The starting design is an antibody Fv set against a cytosolic fatty-acid binding protein domain from the silkworm, Bombyx mori. Its heavy chain surrounds a target loop and reaches a hydrophobic patch between helix and strands, while its light chain lies along that patch's edge. All structures and outcomes described here are predictions, and none has been measured.

Target: MSFLGKKYTFDRGENFDEFLKLIGLPEDQIQKHFQFKPTTTLIKEGDKYKIITVHNDDTKETVFESGVPFDETIDGGLKLKTTYTVDGNTVTQVIEHPNGNTTFKREYSDTELKVTITAENWDGTAYQYYNA

Starting design: VH: QVQLVQSGAEVKKPGASVKVSCKAFGYTFTKAMIHWVRQAPGQGLEWVGWITGRNGNTRYAQKFQGRVTMTRDTSISTAYMELSRLRSDDTAVYYCARDPSIIFGYYFDYWGQGTMVTVSS VL: DIQMTQSPSSVSASVGDRVTIACQASQSISYFLNWYQQRPGKAPQLLIYKASTLQSGVPSRFSGSGSGTDFTLTINSLQPEDFATYYCQQGFDEPLTFGGGTKLEIK

The two are predicted to dock like this:
């Protein structure tokens, strides 16, 4: 799979600022989010996968097994029950919340990563685009 | 305008149960959580638990586990909290509060007026 | 459980004063700190959520700051209606917990 191990660099978002406001991210954190372009890499290690994201000198590594729920640590230690599912070139992340699930659908190609963001209680859609 | 309207004050004897209602107005009931928070006279605030409007799932503070039951009726946009085996230290004002959060954190943006529950012999 | 410590427990101030109330968490709660105002005999009302975001309809003389373990509520130019009890609350992890309150009294 040519997308495994490849470094994707953030290019642009569509409606992503509205998503950040929806989840109640403070305005200064929204501004910080847009100051630096993150990079992300998907690695397969045996039966597991690893997503490595580098943003503003911070590195986050997430190890998962396809279809297996776990408590994912986000935003300074907040733990949310999360399931990643790998299907071909698509990795779908579902984050559980009492008010409805949020979904990050990652579609990898040789040159681009497209992330589609939806939530059960939100009628909008957000997008992020990364270039290889 | 979001508004939460609670049932009236209750006087109970130790060992009884109480059921408090919280009727919601001005938003889609199934899109938010209802938390219950209590305040003993002259004291601070204590979280009891939550129920989702969406599917009725609940979470209770461990202190209340086994004594509290939260339910809801989506047809009338109403949440309920029932507390059993009442003791004198359950005397408090019980508030319902709306939590509209979707993915990160919890906060209570609108509160009911409170329901005084007095437990005395 | 995450303990929330407010200081001071009470403060006397005059109309027009600037008041600062502190809230400290026993572990990092990132920005998941909320502030409520409770007037005597009334339900609490949300002032600020997620450390610094003002709730709709709350006057701009209220502000919040901080992250991690240390948080501050600031009230600039106190008004007569601001004399109340103020609570911080962490929305990070269950059980959700409140600070002990700060009673703001007129002097």

Binder residues carry H: for the heavy chain or L: for the light chain, and target residues have no prefix. Numbering is sequential along each chain.

In CDR-H3, H:I102 rests on L22, H:I103 on I23 and T102, and H:F104 on I23, I74, D75 and L78. H:M33, H:W50 and H:T52 gather around P98 in the target loop, whose H97 and N99 are held by backbone hydrogen bonds. From the light chain, L:Y31 meets L25 and P26, while L:F32 and L:F92 cover L78. Each candidate is built from and compared with the reference, the best design so far.

The first candidate carries H:I103→L in CDR-H3, and it ranks higher. Leucine keeps the contacts with I23 and T102 and also reaches F19 and I95. The two side chains are equal in size, so the likely advantage is shape: leucine branches farther from the backbone, which may spread its methyl groups better across the patch. This candidate becomes the reference.

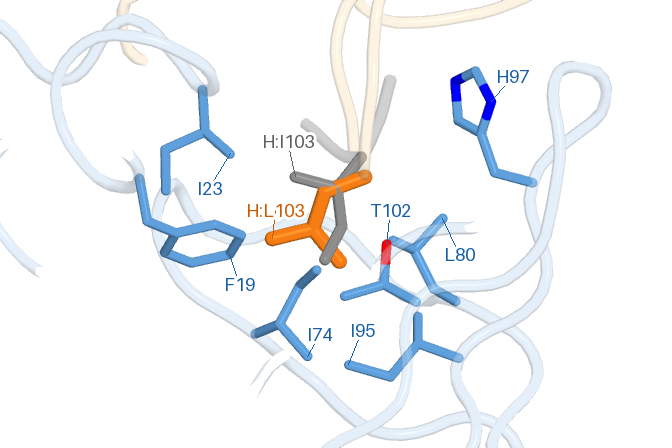
H:I103→L near F19, I23, I95 and T102, with the old side chain in gray, the new one in orange and target residues in blue. Here and below, any dashes link polar atoms that lie close in one sampled model; only those that persist from model to model count as bonds in the text.

Pairing H:Y106→R in CDR-H3 with L:F92→L in CDR-L3 gives a predicted loss. The tyrosine only grazes P98, and arginine is similarly peripheral to H97 and P98. Leucine still meets L78. Elsewhere, H:S101 loses a hydrogen bond to H97 and H:F104 loses contact with L80. Either substitution could be responsible, and neither is kept.

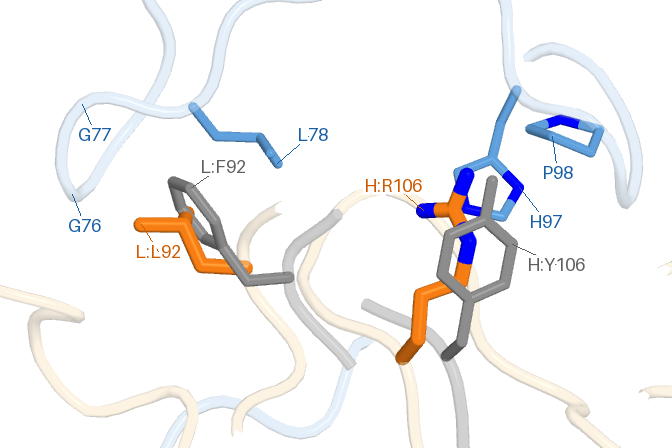
L:F92→L and H:Y106→R, with target residues G77, L78, H97 and P98.

With H:M33→Q in CDR-H1, the candidate ranks lower. Methionine lies against both P98 and N99. Glutamine retains P98 and the backbone hydrogen bond to N99 but no longer nestles against N99, and the bond from H:S101 to H97 disappears. A polar amide may cover this loop less well than methionine, which stays.

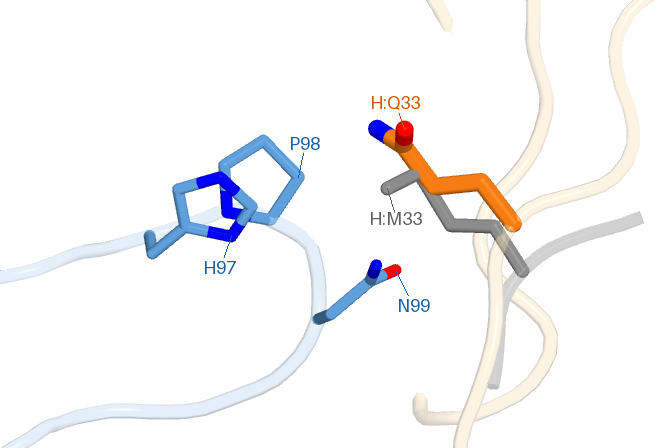
H:M33→Q beside target residues H97, P98 and N99.

For H:F104→L in CDR-H3, the predicted effect is positive. In the reference, the ring touches I23, I74, L78 and L80. Leucine keeps only I23 and L78, and H:S101 loses its bond to H97, so the contacts do not explain the gain. Perhaps a smaller hydrophobic side chain is easier to accommodate. The reference now has leucine at both H:103 and H:104.

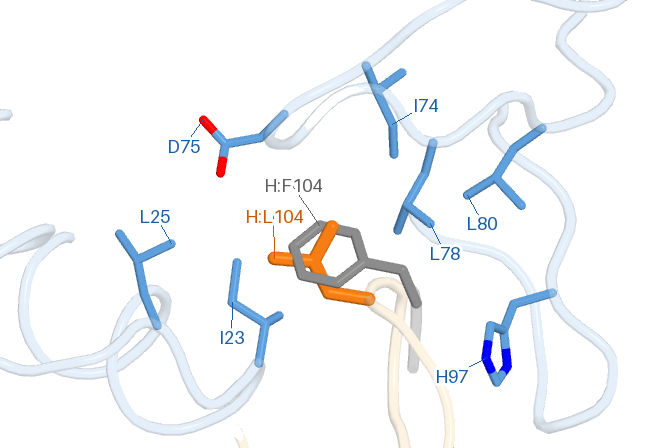
H:F104→L among target residues I23, I74, L78 and L80.

L:Y31→F in CDR-L1 leaves the ranking about level. In the current reference, tyrosine lies on L25 and P26 and hydrogen-bonds to D75. Phenylalanine gives up that bond, preserves the packing and adds Q29, suggesting that the ring matters more than its hydroxyl. The reference keeps tyrosine.

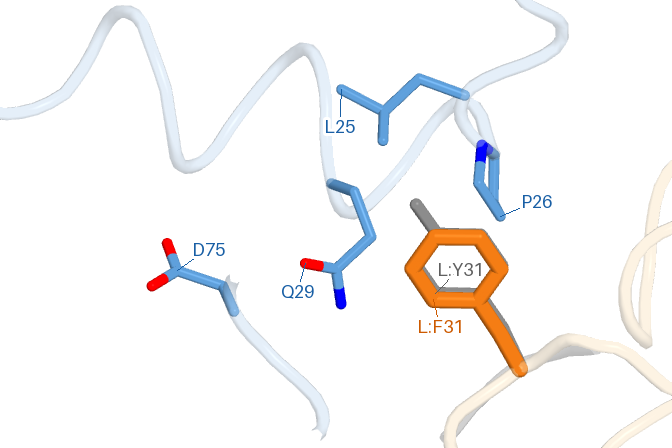
L:Y31→F with target residues L25, P26, Q29 and D75.

The predicted effect of H:R54→L in CDR-H2 is roughly neutral. A salt bridge with E120 gives way to glancing contact with N99, G100, E120 and N121. Salt bridges near solvent often contribute little because water competes for both charges, which may be the case here. The reference is unchanged.

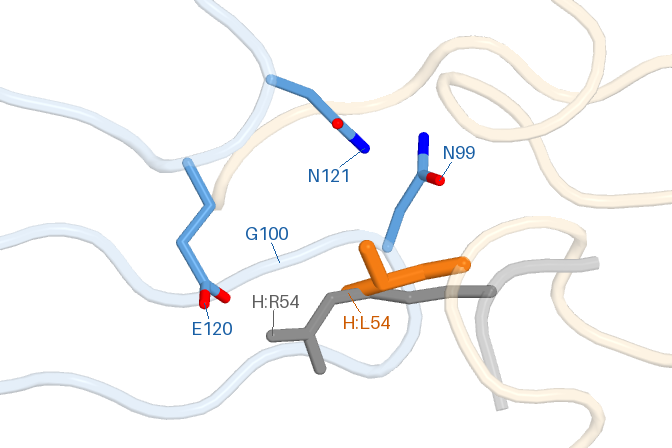
H:R54→L near target residues N99, G100, E120 and N121.

Also in CDR-H2, H:T52→L brings a large predicted loss. Threonine sits against P98, and leucine extends to N99 as well, while H:M33 and H:D99 lose their backbone hydrogen bonds to N99. The longer side chain plausibly crowds the target loop, so an added contact need not mean a better fit. The substitution is dropped.

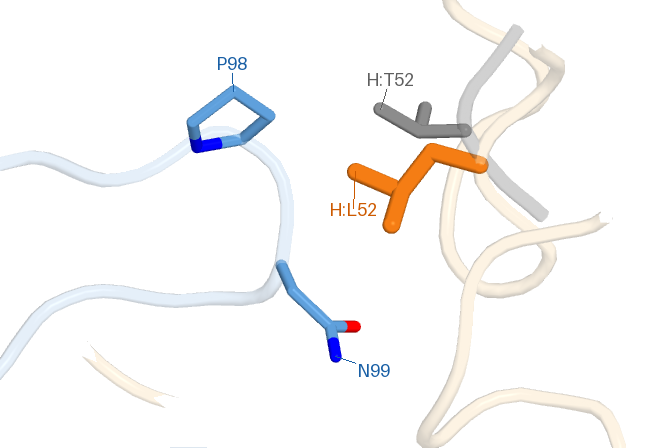
H:T52→L beside target residues P98 and N99.

The candidate with L:Y31→H ranks lower. Histidine stays on P26 and forms a hydrogen bond to the backbone of G24, but lacks tyrosine's contact with L25 and bond to D75. L:F32 also leaves G76. Since phenylalanine does without the D75 bond at no clear cost, the smaller, more polar ring is the likelier problem. Tyrosine remains.

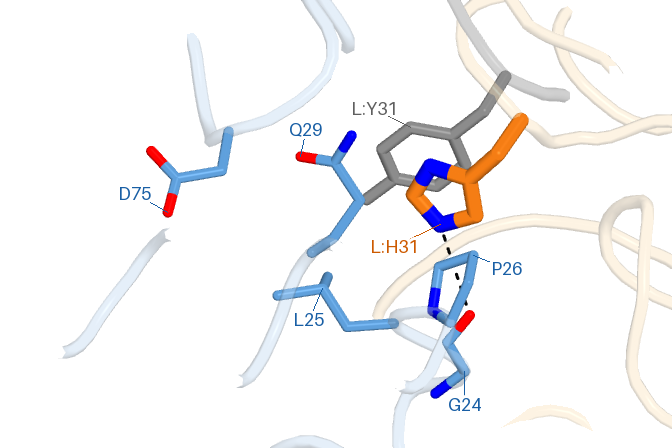
L:Y31→H with target residues G24, L25, P26 and D75.

When H:L104→W is combined with L:K50→Y in CDR-L2, the predicted effect is negative. Tryptophan keeps I23, trades L78 for L25, I74 and D75, and adds a backbone hydrogen bond to H97. Tyrosine still touches G24 but lacks lysine's bond to the backbone of I23, and L:Y31 loses its bond to D75. Excess bulk or the missing lysine could each matter, and this pair cannot separate them. Both are set aside.

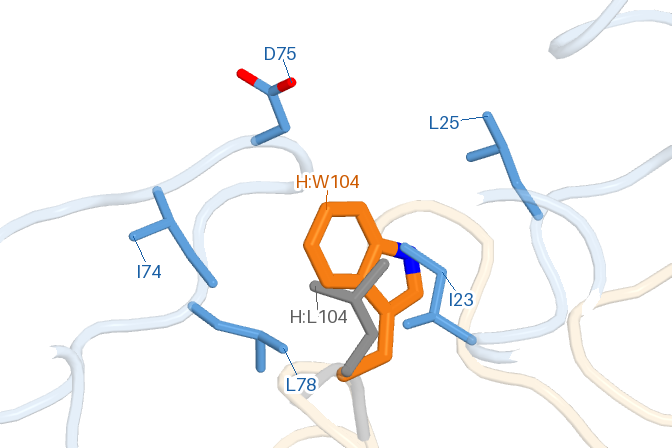
H:L104→W among target residues I23, L25, I74, D75 and L78.

A candidate joining the reversion H:L103→I to L:F32→G in CDR-L1 ranks far lower. The reference leucine now contacts I23, I74, I95 and T102, whereas isoleucine meets F19, I23 and T102. Glycine makes no lasting contact where the ring covered G76 and L78. H:L104 also slips off L78, and the bond from L:Y31 to D75 goes. The reversion undoes an earlier gain, and removing the ring probably adds to the cost, though its share is unknown. Neither is retained.

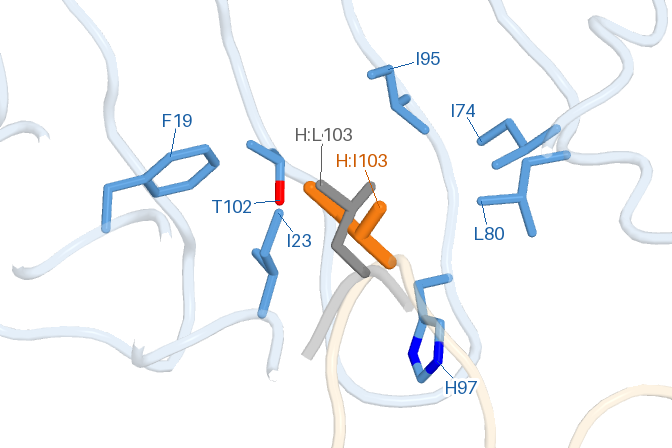
H:L103→I with target residues F19, I23, I74, I95 and T102.

H:L104→I produces a predicted loss. Isoleucine holds L78 but lets go of I23, and neighbouring H:L103 loses I74, although H:S101 regains its bond to H97. With size unchanged, branching close to the backbone seems a poorer way to span helix and strand. Leucine stays.

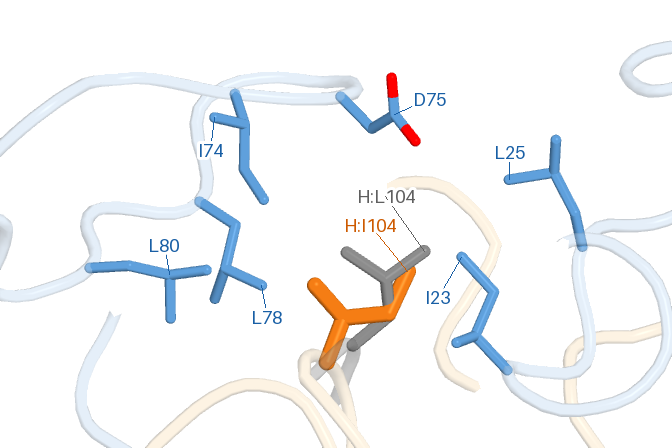
H:L104→I near target residues I23, I74 and L78.

With H:L103→K, the predicted effect is negative. Lysine reaches I23 and I74 but not I95 or T102. Nearby, H:L104 picks up L25 and L:Y31 loses its bond to D75. Lysine's carbon chain can partly imitate leucine, but its charged tip probably suits this nonpolar patch poorly. The reference stands.

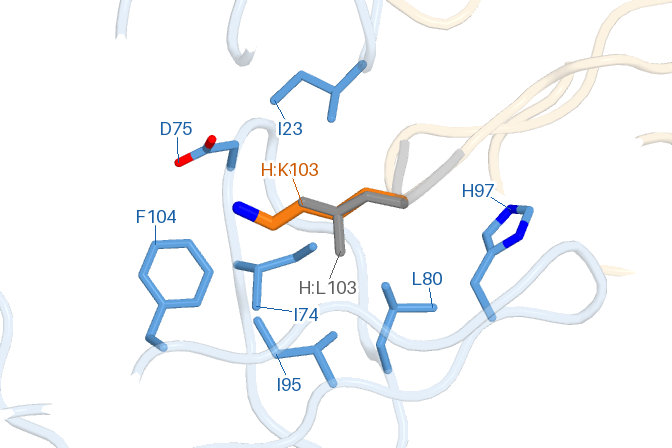
H:L103→K among target residues I23, I74, D75 and I95.

Together, H:K31→S in CDR-H1 and L:F32→H make little predicted difference. Serine touches N121 as lysine does. Histidine keeps L78, gives up G76 and hydrogen-bonds to D75, while H:S101 gains a bond to H97. A polar ring may be tolerable beside the aspartate, though the substitutions could also offset each other. Neither enters the reference.

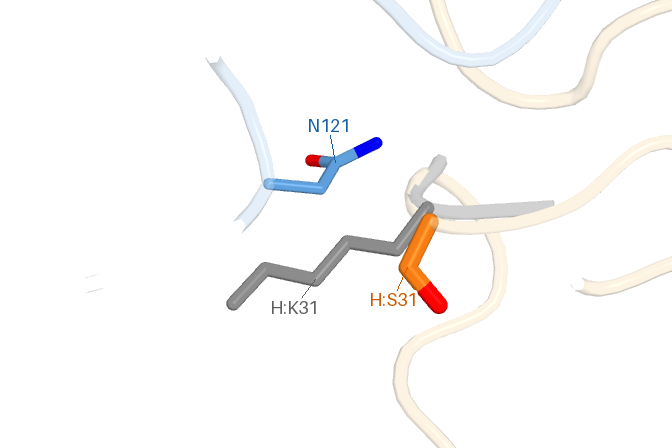
H:K31→S beside target residue N121.

Combining H:M33→Q with H:L103→G leads to a large predicted loss. Glutamine again gives up packing against N99. Glycine makes a backbone hydrogen bond to H97 but forfeits leucine's contacts with I23, I74, I95 and T102, and L:Y31 loses its bond to D75. Glutamine alone costs less against an earlier reference, so vacating the hydrophobic patch probably deepens the loss. Both are discarded.

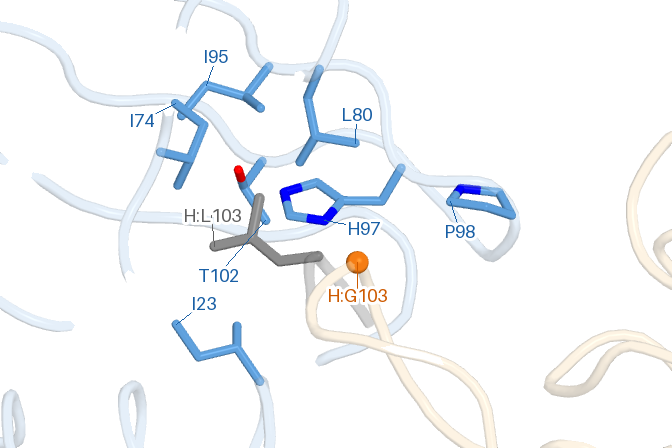
H:L103→G with target residues I23, I74, I95, H97 and T102.

The candidate carrying H:T52→V and, in CDR-L2, L:S52→T ranks higher. Valine rests on P98 as threonine does, and L:52 only brushes P26 before and after. H:K31 gains a backbone hydrogen bond to N99, H:G105 gains one to H97, and H:Y106 settles onto P98. H:M33 and H:D99 lose their bonds to N99, just as with H:T52→L, so those bonds appear replaceable. Valine may suit proline by being nonpolar at threonine's size, but neither substitution is tested alone. Both pass into the new reference.

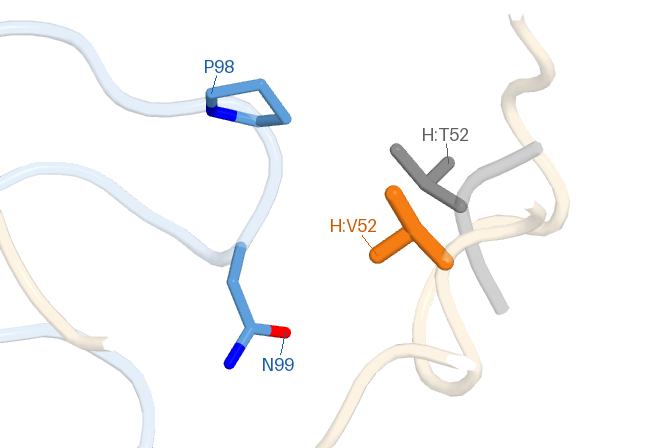
H:T52→V beside target residues P98 and N99.

For H:S101→D in CDR-H3, the predicted effect is negative. The backbone hydrogen bond to N99 persists, while the one to H97 shifts from H:G105 to H:I102. This exchange does not clearly explain the result, though placing a charge at the interface may carry a cost. Serine is kept.

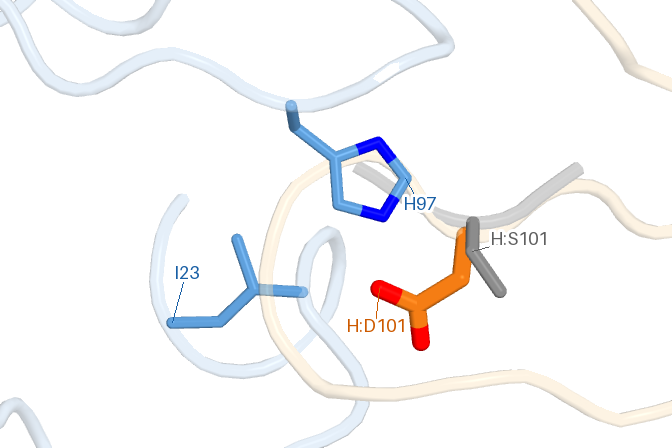
H:S101→D with target residues I23 and H97.

The best design overall carries H:T52→V, H:I103→L, H:F104→L and L:S52→T. It ranks far higher than the start, and its interface is predicted with confidence.

Final design: VH: QVQLVQSGAEVKKPGASVKVSCKAFGYTFTKAMIHWVRQAPGQGLEWVGWIVGRNGNTRYAQKFQGRVTMTRDTSISTAYMELSRLRSDDTAVYYCARDPSILLGYYFDYWGQGTMVTVSS VL: DIQMTQSPSSVSASVGDRVTIACQASQSISYFLNWYQQRPGKAPQLLIYKATTLQSGVPSRFSGSGSGTDFTLTINSLQPEDFATYYCQQGFDEPLTFGGGTKLEIK

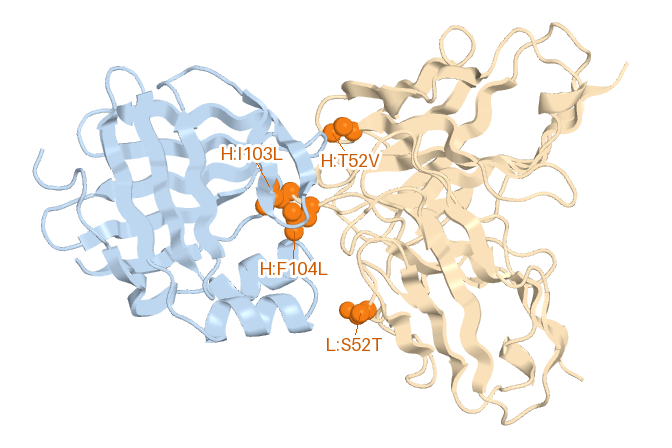
The whole final complex, with the target in pale blue, the binder in pale orange and side chains that differ from the start as orange spheres.

Against this target, the predictions favor hydrophobic side chains of well-matched shape over sheer bulk. Leucine at H:103 covers I23, I74, I95 and T102, and leucine at H:104 bridges I23 and L78. Around P98, the favored arrangement is methionine at H:33, a compact residue such as valine at H:52, and the rings of H:W50 and H:Y106, with backbone hydrogen bonds to H97 and N99.

On the light chain, the predictions favor tyrosine or phenylalanine at L:31 against P26. The best design also keeps rings at L:32 and L:92 over L78, and L:K50 bonded to the backbone of I23, although these positions are varied only in paired substitutions. The salt bridge from H:54 appears dispensable. The choices to avoid, by these predictions, are isoleucine at H:103 or H:104, lysine and probably glycine at H:103, a bulky aromatic at H:104, leucine at H:52, glutamine at H:33, histidine at L:31 and aspartate at H:101.